# Designing a minibinder for a DUF4143 domain

The target is a DUF4143 domain-containing protein from Actinomycetota.

Target sequence: MKIGSSAPDFDQLTFARDARTGQLLNVTDIGNTVDVDRKTVKAWLSVLQASNIVRIVEPFWPNVDKRLTKTPKIFFMDTGLVCHLTRWITPEQLRNGAAAGHIFETFVVSEILKSFMNAGKSLRDVWFYRDQKKREIDLLIQEGHILHPVEVKMSATVGKDAVKNYSCLEGLTGYEIGFGHVVCQTPDPYLITKDVQAIPVWGI

Starting binder sequence: SKMLFLFQVFLVVLYLLSIVLETGEKEGEFNFKMPDEDGNVYEVTAKFKRKEDEDGEEIEVNVKVKIIKKKQ

Structure prediction before any mutation:
């Protein structure tokens, strides 16, 4: 770090790849006055994951074309922390609807993951779906060869349009589509289809 | 301390990265200002770029921190 001339620069962060999950965070030095080495950044990320402050969710890929995205999603498990962090970010940078949806999705995903941990279930059975056409399903919960899709919506009333992408799973050889859910702000559960239920966020 | 300040910058950048991952954008740049415990104000620029290779995608993040106001 140079004293009295310029502010310190951080190392370049790059998602690291592992053998099972595709992309993870990489740290690359950009060749300036950075005082935080790669080992420290990796340790910070490792602690955040081990303490469940941050959770990484991998795309579902065991039976899909290798052209599907392999970049994971990152969820902050504590909404209070997210609120604190967003103090420093302008509204322009957050993009109105996307930021609100991400905060709500993060809260719901964290509650689902906590429910799995409380039941003693493995978090290795939780994925998201995204294909080359950018069609997404927020979560896939795997039970053997059965995939249970979950969408998260901020609205209080959702219909079939909210689950239109569930049919993307029909093309996955060796898997079956299980009972699906939409977690939303409905006051009471209701069926969207015979195989998909909307449930209240507080019912998780 | 300077290490605490840098950790807080890391957390903000990591959160911004989580948004980039959700939106699927190929590249982006965020700029924000953050004070340290002494009241100095820093400008942070985080640049994100997706890189693809045979085995998948990476997101490269470049972060620059620059002091813009010293507290008296």
């Amino acid at each position: 770090m140079k004293i009295g001339s310029s502010a310190p620069d951080f190392d370049q962060l790059t998602f690291a790849r592992d053998a099972r999950t595709g992309q993870l965070l990489n740290v690359t030095d950009i060749g300036n006055t950075v005082d935080v080495d790669r080992k420290t950044v990796k340790a910070w990320l490792s602690v955040l994951q081990a303490s469940n402050i941050v959770r990484i969710v991998e795309p579902f890929w065991p039976n899909v074309d290798k052209r599907l995205t392999k970049t994971p999603k990152i969820f902050f498990m504590d909404t209070g922390l997210v609120c604190h962090l967003t103090r420093w970010i302008t509204p322009e940078q957050l993009r109105n609807g996307a930021a609100a949806g991400h905060i709500f999705e993060t809260f719901v995903v964290s509650e689902i993951l906590k429910s799995f941990m409380n039941a003693g279930k493995s978090l290795r059975d939780v994925w998201f779906y995204r294909d080359q056409k950018k069609r997404e399903i927020d979560l896939l919960i795997q039970e053997g060869h059965i995939l249970h899709p979950v969408e998260v919506k901020m609205s209080a009333t959702v219909g079939k349009d909210a689950v239109k992408n569930y049919s993307c799973l029909e093309g996955l050889t060796g898997y079956e589509i299980g009972f699906g859910h939409v977690v939303c702000q409905t006051p009471d559960p209701y069926l969207i289809t015979k195989d998909v239920q909307a449930i209240p966020v507080w019912g998780i | 301390s300077k290490m605490l300040f840098l950790f807080q910058v890391f957390l903000v950048v990591l959160y911004l990265l989580s948004i980039v991952l959700e939106t699927g954008e190929k590249e982006g740049e965020f700029n924000f200002k953050m004070p340290d415990e002494d009241g100095n104000v820093y400008e942070v620029t985080a640049k994100f770029k997706r890189k693809e290779d045979e085995d998948g995608e990476e997101i490269e993040v470049n972060v620059k921190v620059k002091i813009i106001k010293k507290k008296q």

All structures and binding effects here are computed, and only experiments could confirm them.

## The middle of the binder's helix

The first design mutates leucine 14 to glutamate and tyrosine 15 to phenylalanine, and predicted affinity is essentially unchanged from the starting baseline. Glu14 trades nonpolar contacts with target Leu45 and Phe76 for a salt bridge to target Arg17 and contact with Leu24. Binder Phe15 keeps the tyrosine's partners and adds target Leu85. The pair is not kept.

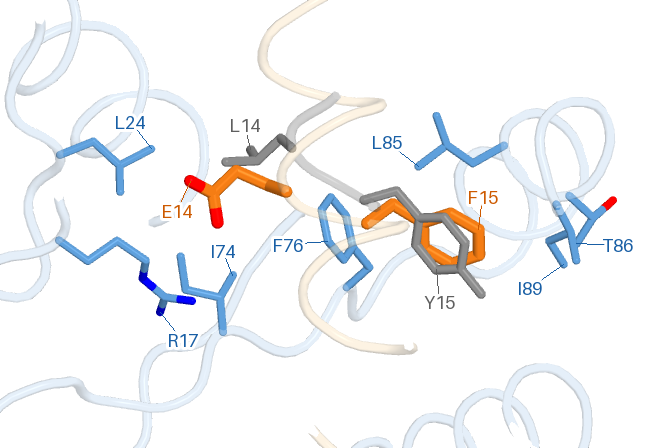
Leucine 14 to glutamate and tyrosine 15 to phenylalanine near target Arg17, Leu24 and Phe76, with old side chains gray, new ones orange and target residues blue. In every panel, a dashed line is a polar contact in that particular model; the discussion ignores those that don't recur across predictions.

Mutating serine 18 to leucine is predicted to bind far worse. The serine rests against target Ile74, whereas the leucine meets Phe76, the binder shifts, and its Leu21 loses Ile74. The site probably accommodates a bulky side chain poorly.

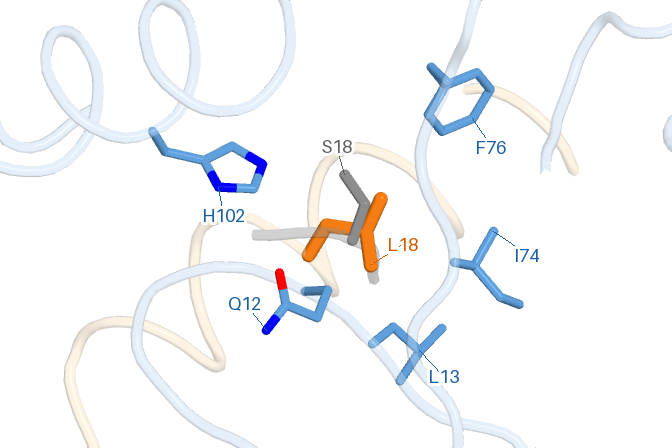
Serine 18 to leucine, with target Ile74, Phe76 and His102.

The next design changes only tyrosine 15 to phenylalanine, and predicted affinity is higher. The ring keeps target Phe76 and Ile89, exchanging Val82 and Thr86 for Leu85. As the binder shifts, its Ser18 reaches target His102 and its Ile19 reaches Gln93. Removing the hydroxyl plausibly suits these nonpolar surroundings, and the result suggests that Glu14 cancels the benefit in the first design. This becomes the baseline.

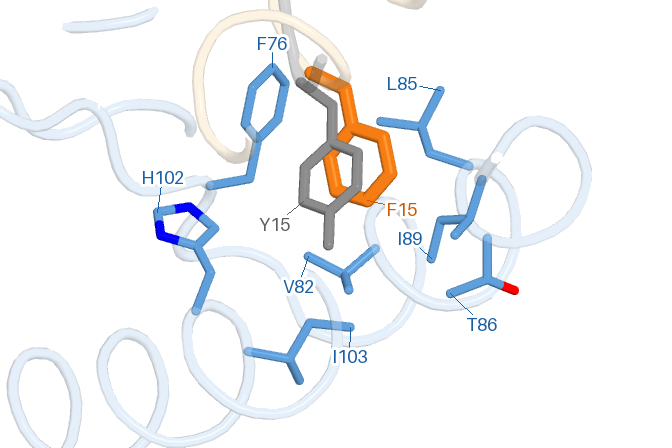
Tyrosine 15 to phenylalanine, with target Phe76, Leu85 and Ile89.

Combining valine 12 to methionine with leucine 17 to phenylalanine is predicted to destabilize the complex. Both side chains gain partners: Met12 adds target Leu85 to Trp88, and Phe17 finds target Phe15 and Ile74. However, the binder moves, and its Phe32 and the backbone of its Lys33 lose target Trp88. The added bulk may displace useful contacts, though neither mutation can be blamed individually.

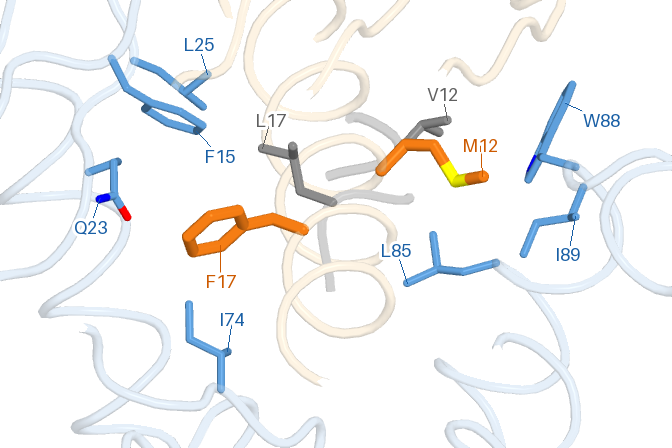
Valine 12 to methionine and leucine 17 to phenylalanine, with target Phe15, Ile74, Leu85 and Trp88.

With leucine 21 to isoleucine and glutamate 22 to aspartate, the design comes out level in the prediction. Ile21 retains target Thr71 and Ile74 and adds Lys73. Asp22 forms a salt bridge with that lysine and preserves the hydrogen bond to target His102, but remains near the like charge of Glu105. These conservative mutations appear tolerated, and the baseline stands.

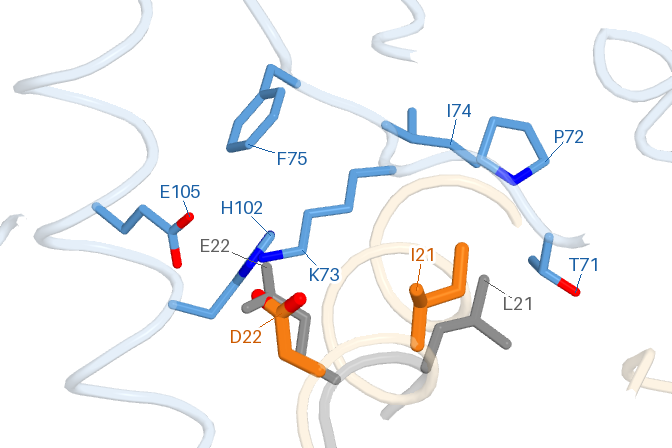
Leucine 21 to isoleucine and glutamate 22 to aspartate, with target Thr71, Lys73, His102 and Glu105.

## Strand, loop and helix contacts

Mutating glutamate 57 to histidine and valine 63 to threonine, both in the binder's third strand, leaves predicted affinity about the same. His57 keeps a hydrogen bond to target Thr71, loses the one to its backbone, and adds contact with Lys70. Val63 only grazes target Val27, so the threonine gives up little.

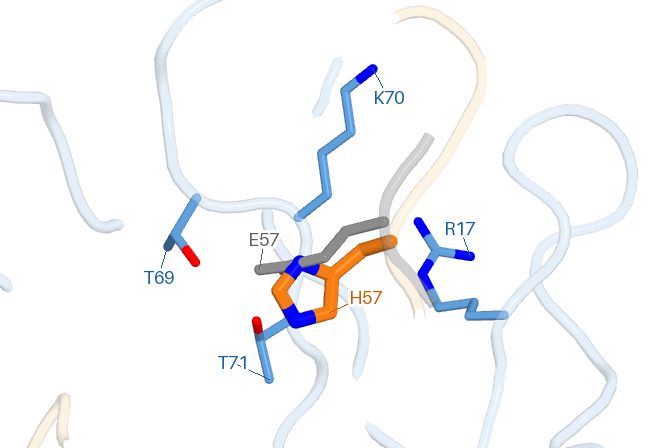
Glutamate 57 to histidine, with target Thr69, Lys70 and Thr71.

A design carrying phenylalanine 15 to tyrosine and valine 20 to glutamine comes out behind in the prediction. The tyrosine regains target Val82, but binder Ser18 loses its hydrogen bond to target His102, and binder Ile19 leaves Gln93. Gln20 has no lasting partner, where the valine only brushed target Gln93. The outcome fits the earlier preference for phenylalanine, although the glutamine may contribute.

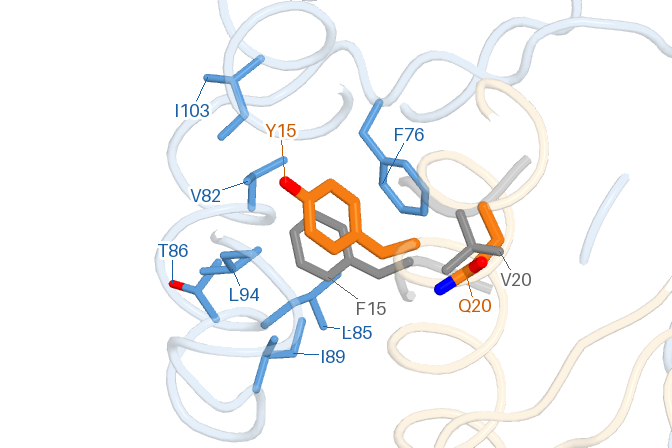
Phenylalanine 15 to tyrosine and valine 20 to glutamine, with target Phe76, Val82, Leu85 and Ile89.

Changing glutamate 54 to aspartate has no appreciable effect on predicted affinity. This loop residue has no consistent target partner in the baseline, and the shorter acid merely skims target Lys70.

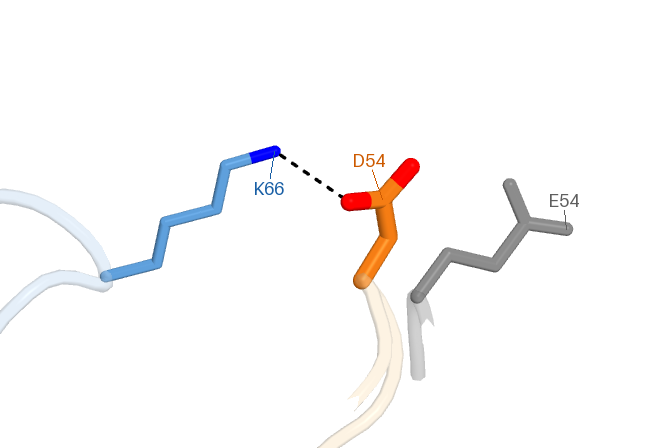
Glutamate 54 to aspartate, with target Lys66.

The mutation of valine 65 to isoleucine is predicted to bind about as well as the baseline. Its extra carbon lets a previously unengaged strand position reach target Val27, a contact apparently too modest to matter. The mutation is not kept.

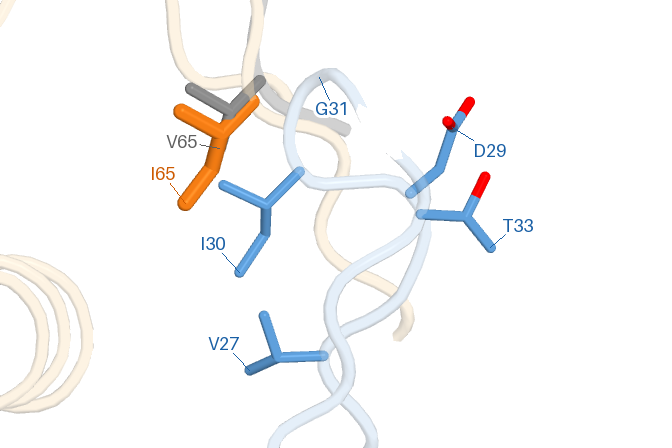
Valine 65 to isoleucine, with target Val27 and Ile30.

## The helix's N-terminal half and the third strand

When leucine 6 to isoleucine is paired with leucine 11 to arginine, predicted affinity is far lower. In the baseline, Leu6 lies against target Val34 and Val36, and Leu11 against target Leu48. The mutant cannot be placed reliably on the target, so its contacts are unknown. Burying arginine's charge in a nonpolar patch is the likelier cause, but isoleucine's branching near the backbone could also disturb the helix.

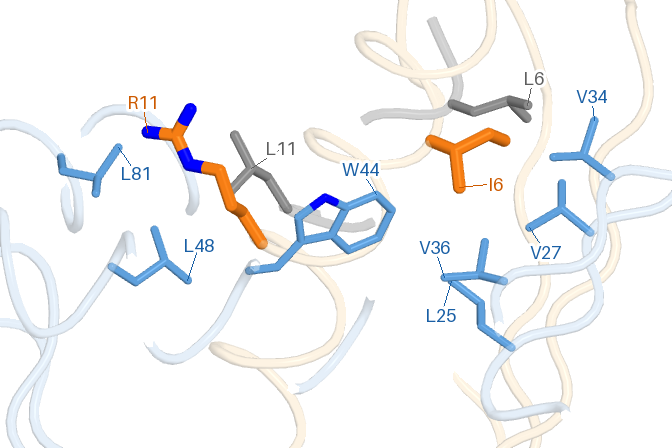
Leucine 6 to isoleucine and leucine 11 to arginine, with target Val34, Val36, Trp44 and Leu48.

Mutating phenylalanine 10 to tyrosine along with glutamate 22 to aspartate is predicted neither to stabilize nor to destabilize the complex. Tyr10 holds target Val41 and Trp44 but loses Leu48, while Asp22 keeps the hydrogen bond to target His102 and loses Lys73. A hydroxyl seems easier to accommodate here than at binder position 15.

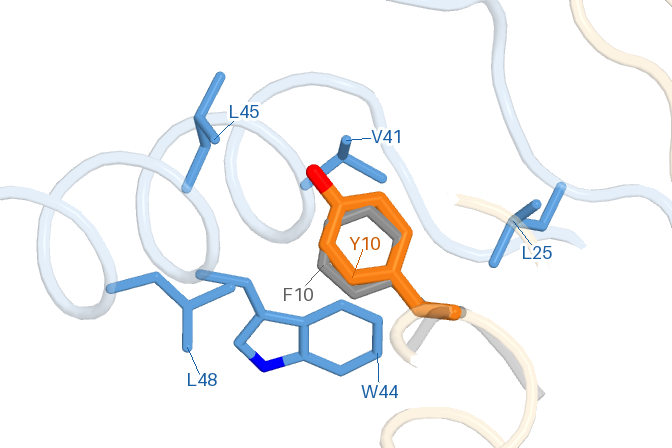
Phenylalanine 10 to tyrosine, with target Val41, Trp44 and Leu48.

The design with asparagine 62 to tyrosine ties with the baseline in the prediction. The asparagine has no persistent contact, and the ring only grazes target Asn26 and Thr28, so it probably buries little surface.

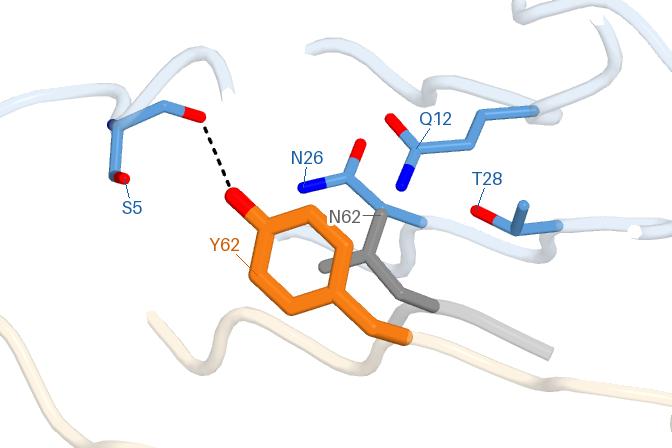
Asparagine 62 to tyrosine, with target Asn26 and Thr28.

## Around target Phe76, Trp88 and Gln12

Together, phenylalanine 15 to isoleucine and serine 18 to alanine are predicted to bind worse. Ile15 keeps target Phe76 and Leu85 and gains Val82 and Thr86, but loses Ile89. Ala18 still touches target Ile74 and His102 but cannot form the serine's hydrogen bond, and binder Glu22 also loses its bond to that histidine. Either the missing ring or the missing hydroxyl could be responsible.

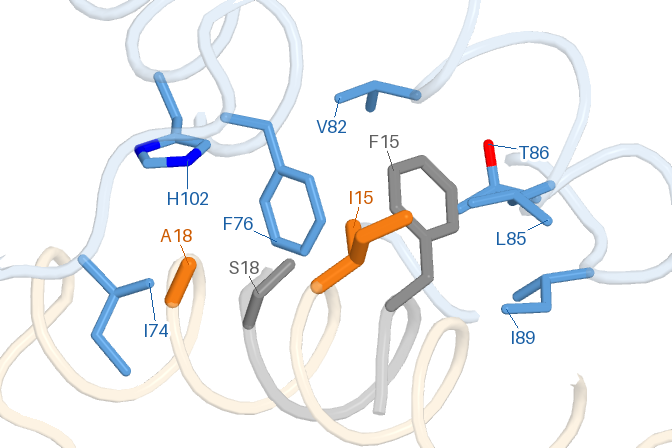
Phenylalanine 15 to isoleucine and serine 18 to alanine, with target Phe76, Leu85, Ile89 and His102.

Predicted affinity is lower for valine 12 to isoleucine combined with serine 18 to isoleucine. Ile12 meets target Trp88 just as the valine does. Ile18 extends to target Phe76 and forfeits the hydrogen bond to His102, while binder Leu21 and Glu22 lose target Ile74 and Lys73, respectively. The resemblance to the Leu18 design points toward position 18, without clearing Ile12.

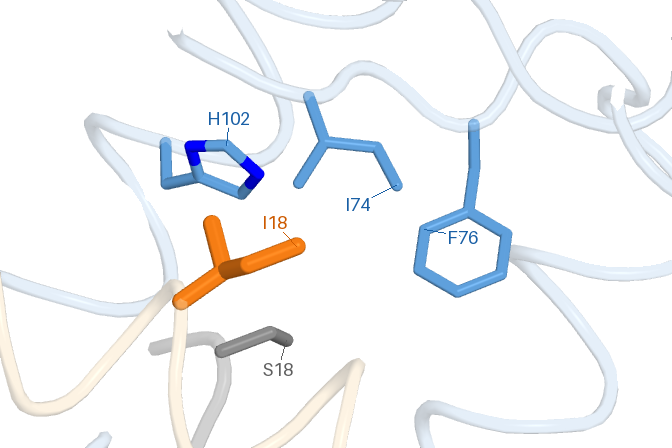
Serine 18 to isoleucine, with target Ile74, Phe76 and His102.

Mutating glutamine 8 to phenylalanine and glutamate 60 to threonine is predicted to stabilize the complex. Neither original residue has a lasting target contact. Phe8 now lies against target His84 and Trp88, and Thr60, a residue well suited to strands, against target Gln12. The binder shifts, and its Ile59 forms a backbone hydrogen bond with target Phe15. Aromatic packing and strand pairing may both help, but their shares cannot be separated. Both mutations are kept.

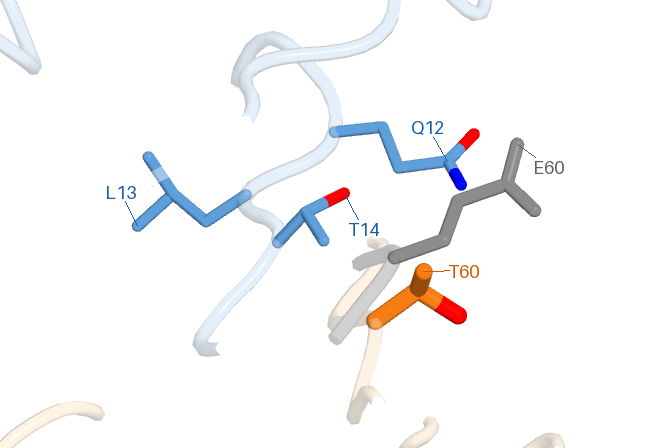
Glutamate 60 to threonine, with target Gln12, Leu13 and Thr14.

## The resulting complex

This last design is the best overall. It carries glutamine 8 to phenylalanine, tyrosine 15 to phenylalanine and glutamate 60 to threonine, and is predicted to bind better than the starting binder, with a confidently modelled interface.

Final binder sequence: SKMLFLFFVFLVVLFLLSIVLETGEKEGEFNFKMPDEDGNVYEVTAKFKRKEDEDGEEITVNVKVKIIKKKQ

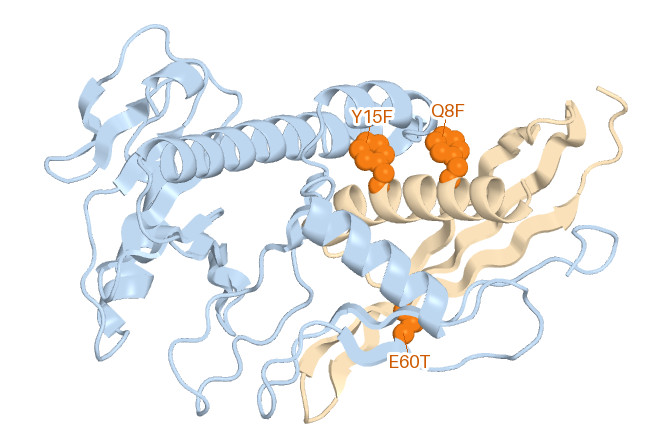
The final complex, with the target pale blue, the binder pale orange and the side chains that differ from the start as orange spheres.

## What the target wants from a binder

The predictions favor a helix with a largely nonpolar face. Binder positions 3, 6, 7, 10 and 11 cover target Val36, Val41, Trp44 and Leu48 with hydrophobic side chains, and tyrosine appears acceptable at 10. Phenylalanine is preferred at 15, against target Phe76, Leu85 and Ile89, the only gain traced to a single mutation. Binder Phe8, Val12, Phe32 and Met34 gather around target Trp88.

Farther along the helix, the predictions favor a small polar serine at 18 and accept either acid at 22, both hydrogen bonding to target His102. An aliphatic side chain at 21 covers target Thr71 and Ile74. The binder's third strand contributes Thr60 against target Gln12, and backbone hydrogen bonds from Ile59 and Val65 to target Phe15 and Pro8.

The modelled outcomes argue against bulk at binder position 18 and, less certainly because the mutations come in pairs, against charge at 11 or 14 and larger side chains at 12 and 17. Light peripheral contacts from positions 54, 62 and 65 bring no predicted gain, and added contacts can accompany lower predicted affinity when the rest of the helix loses its partners.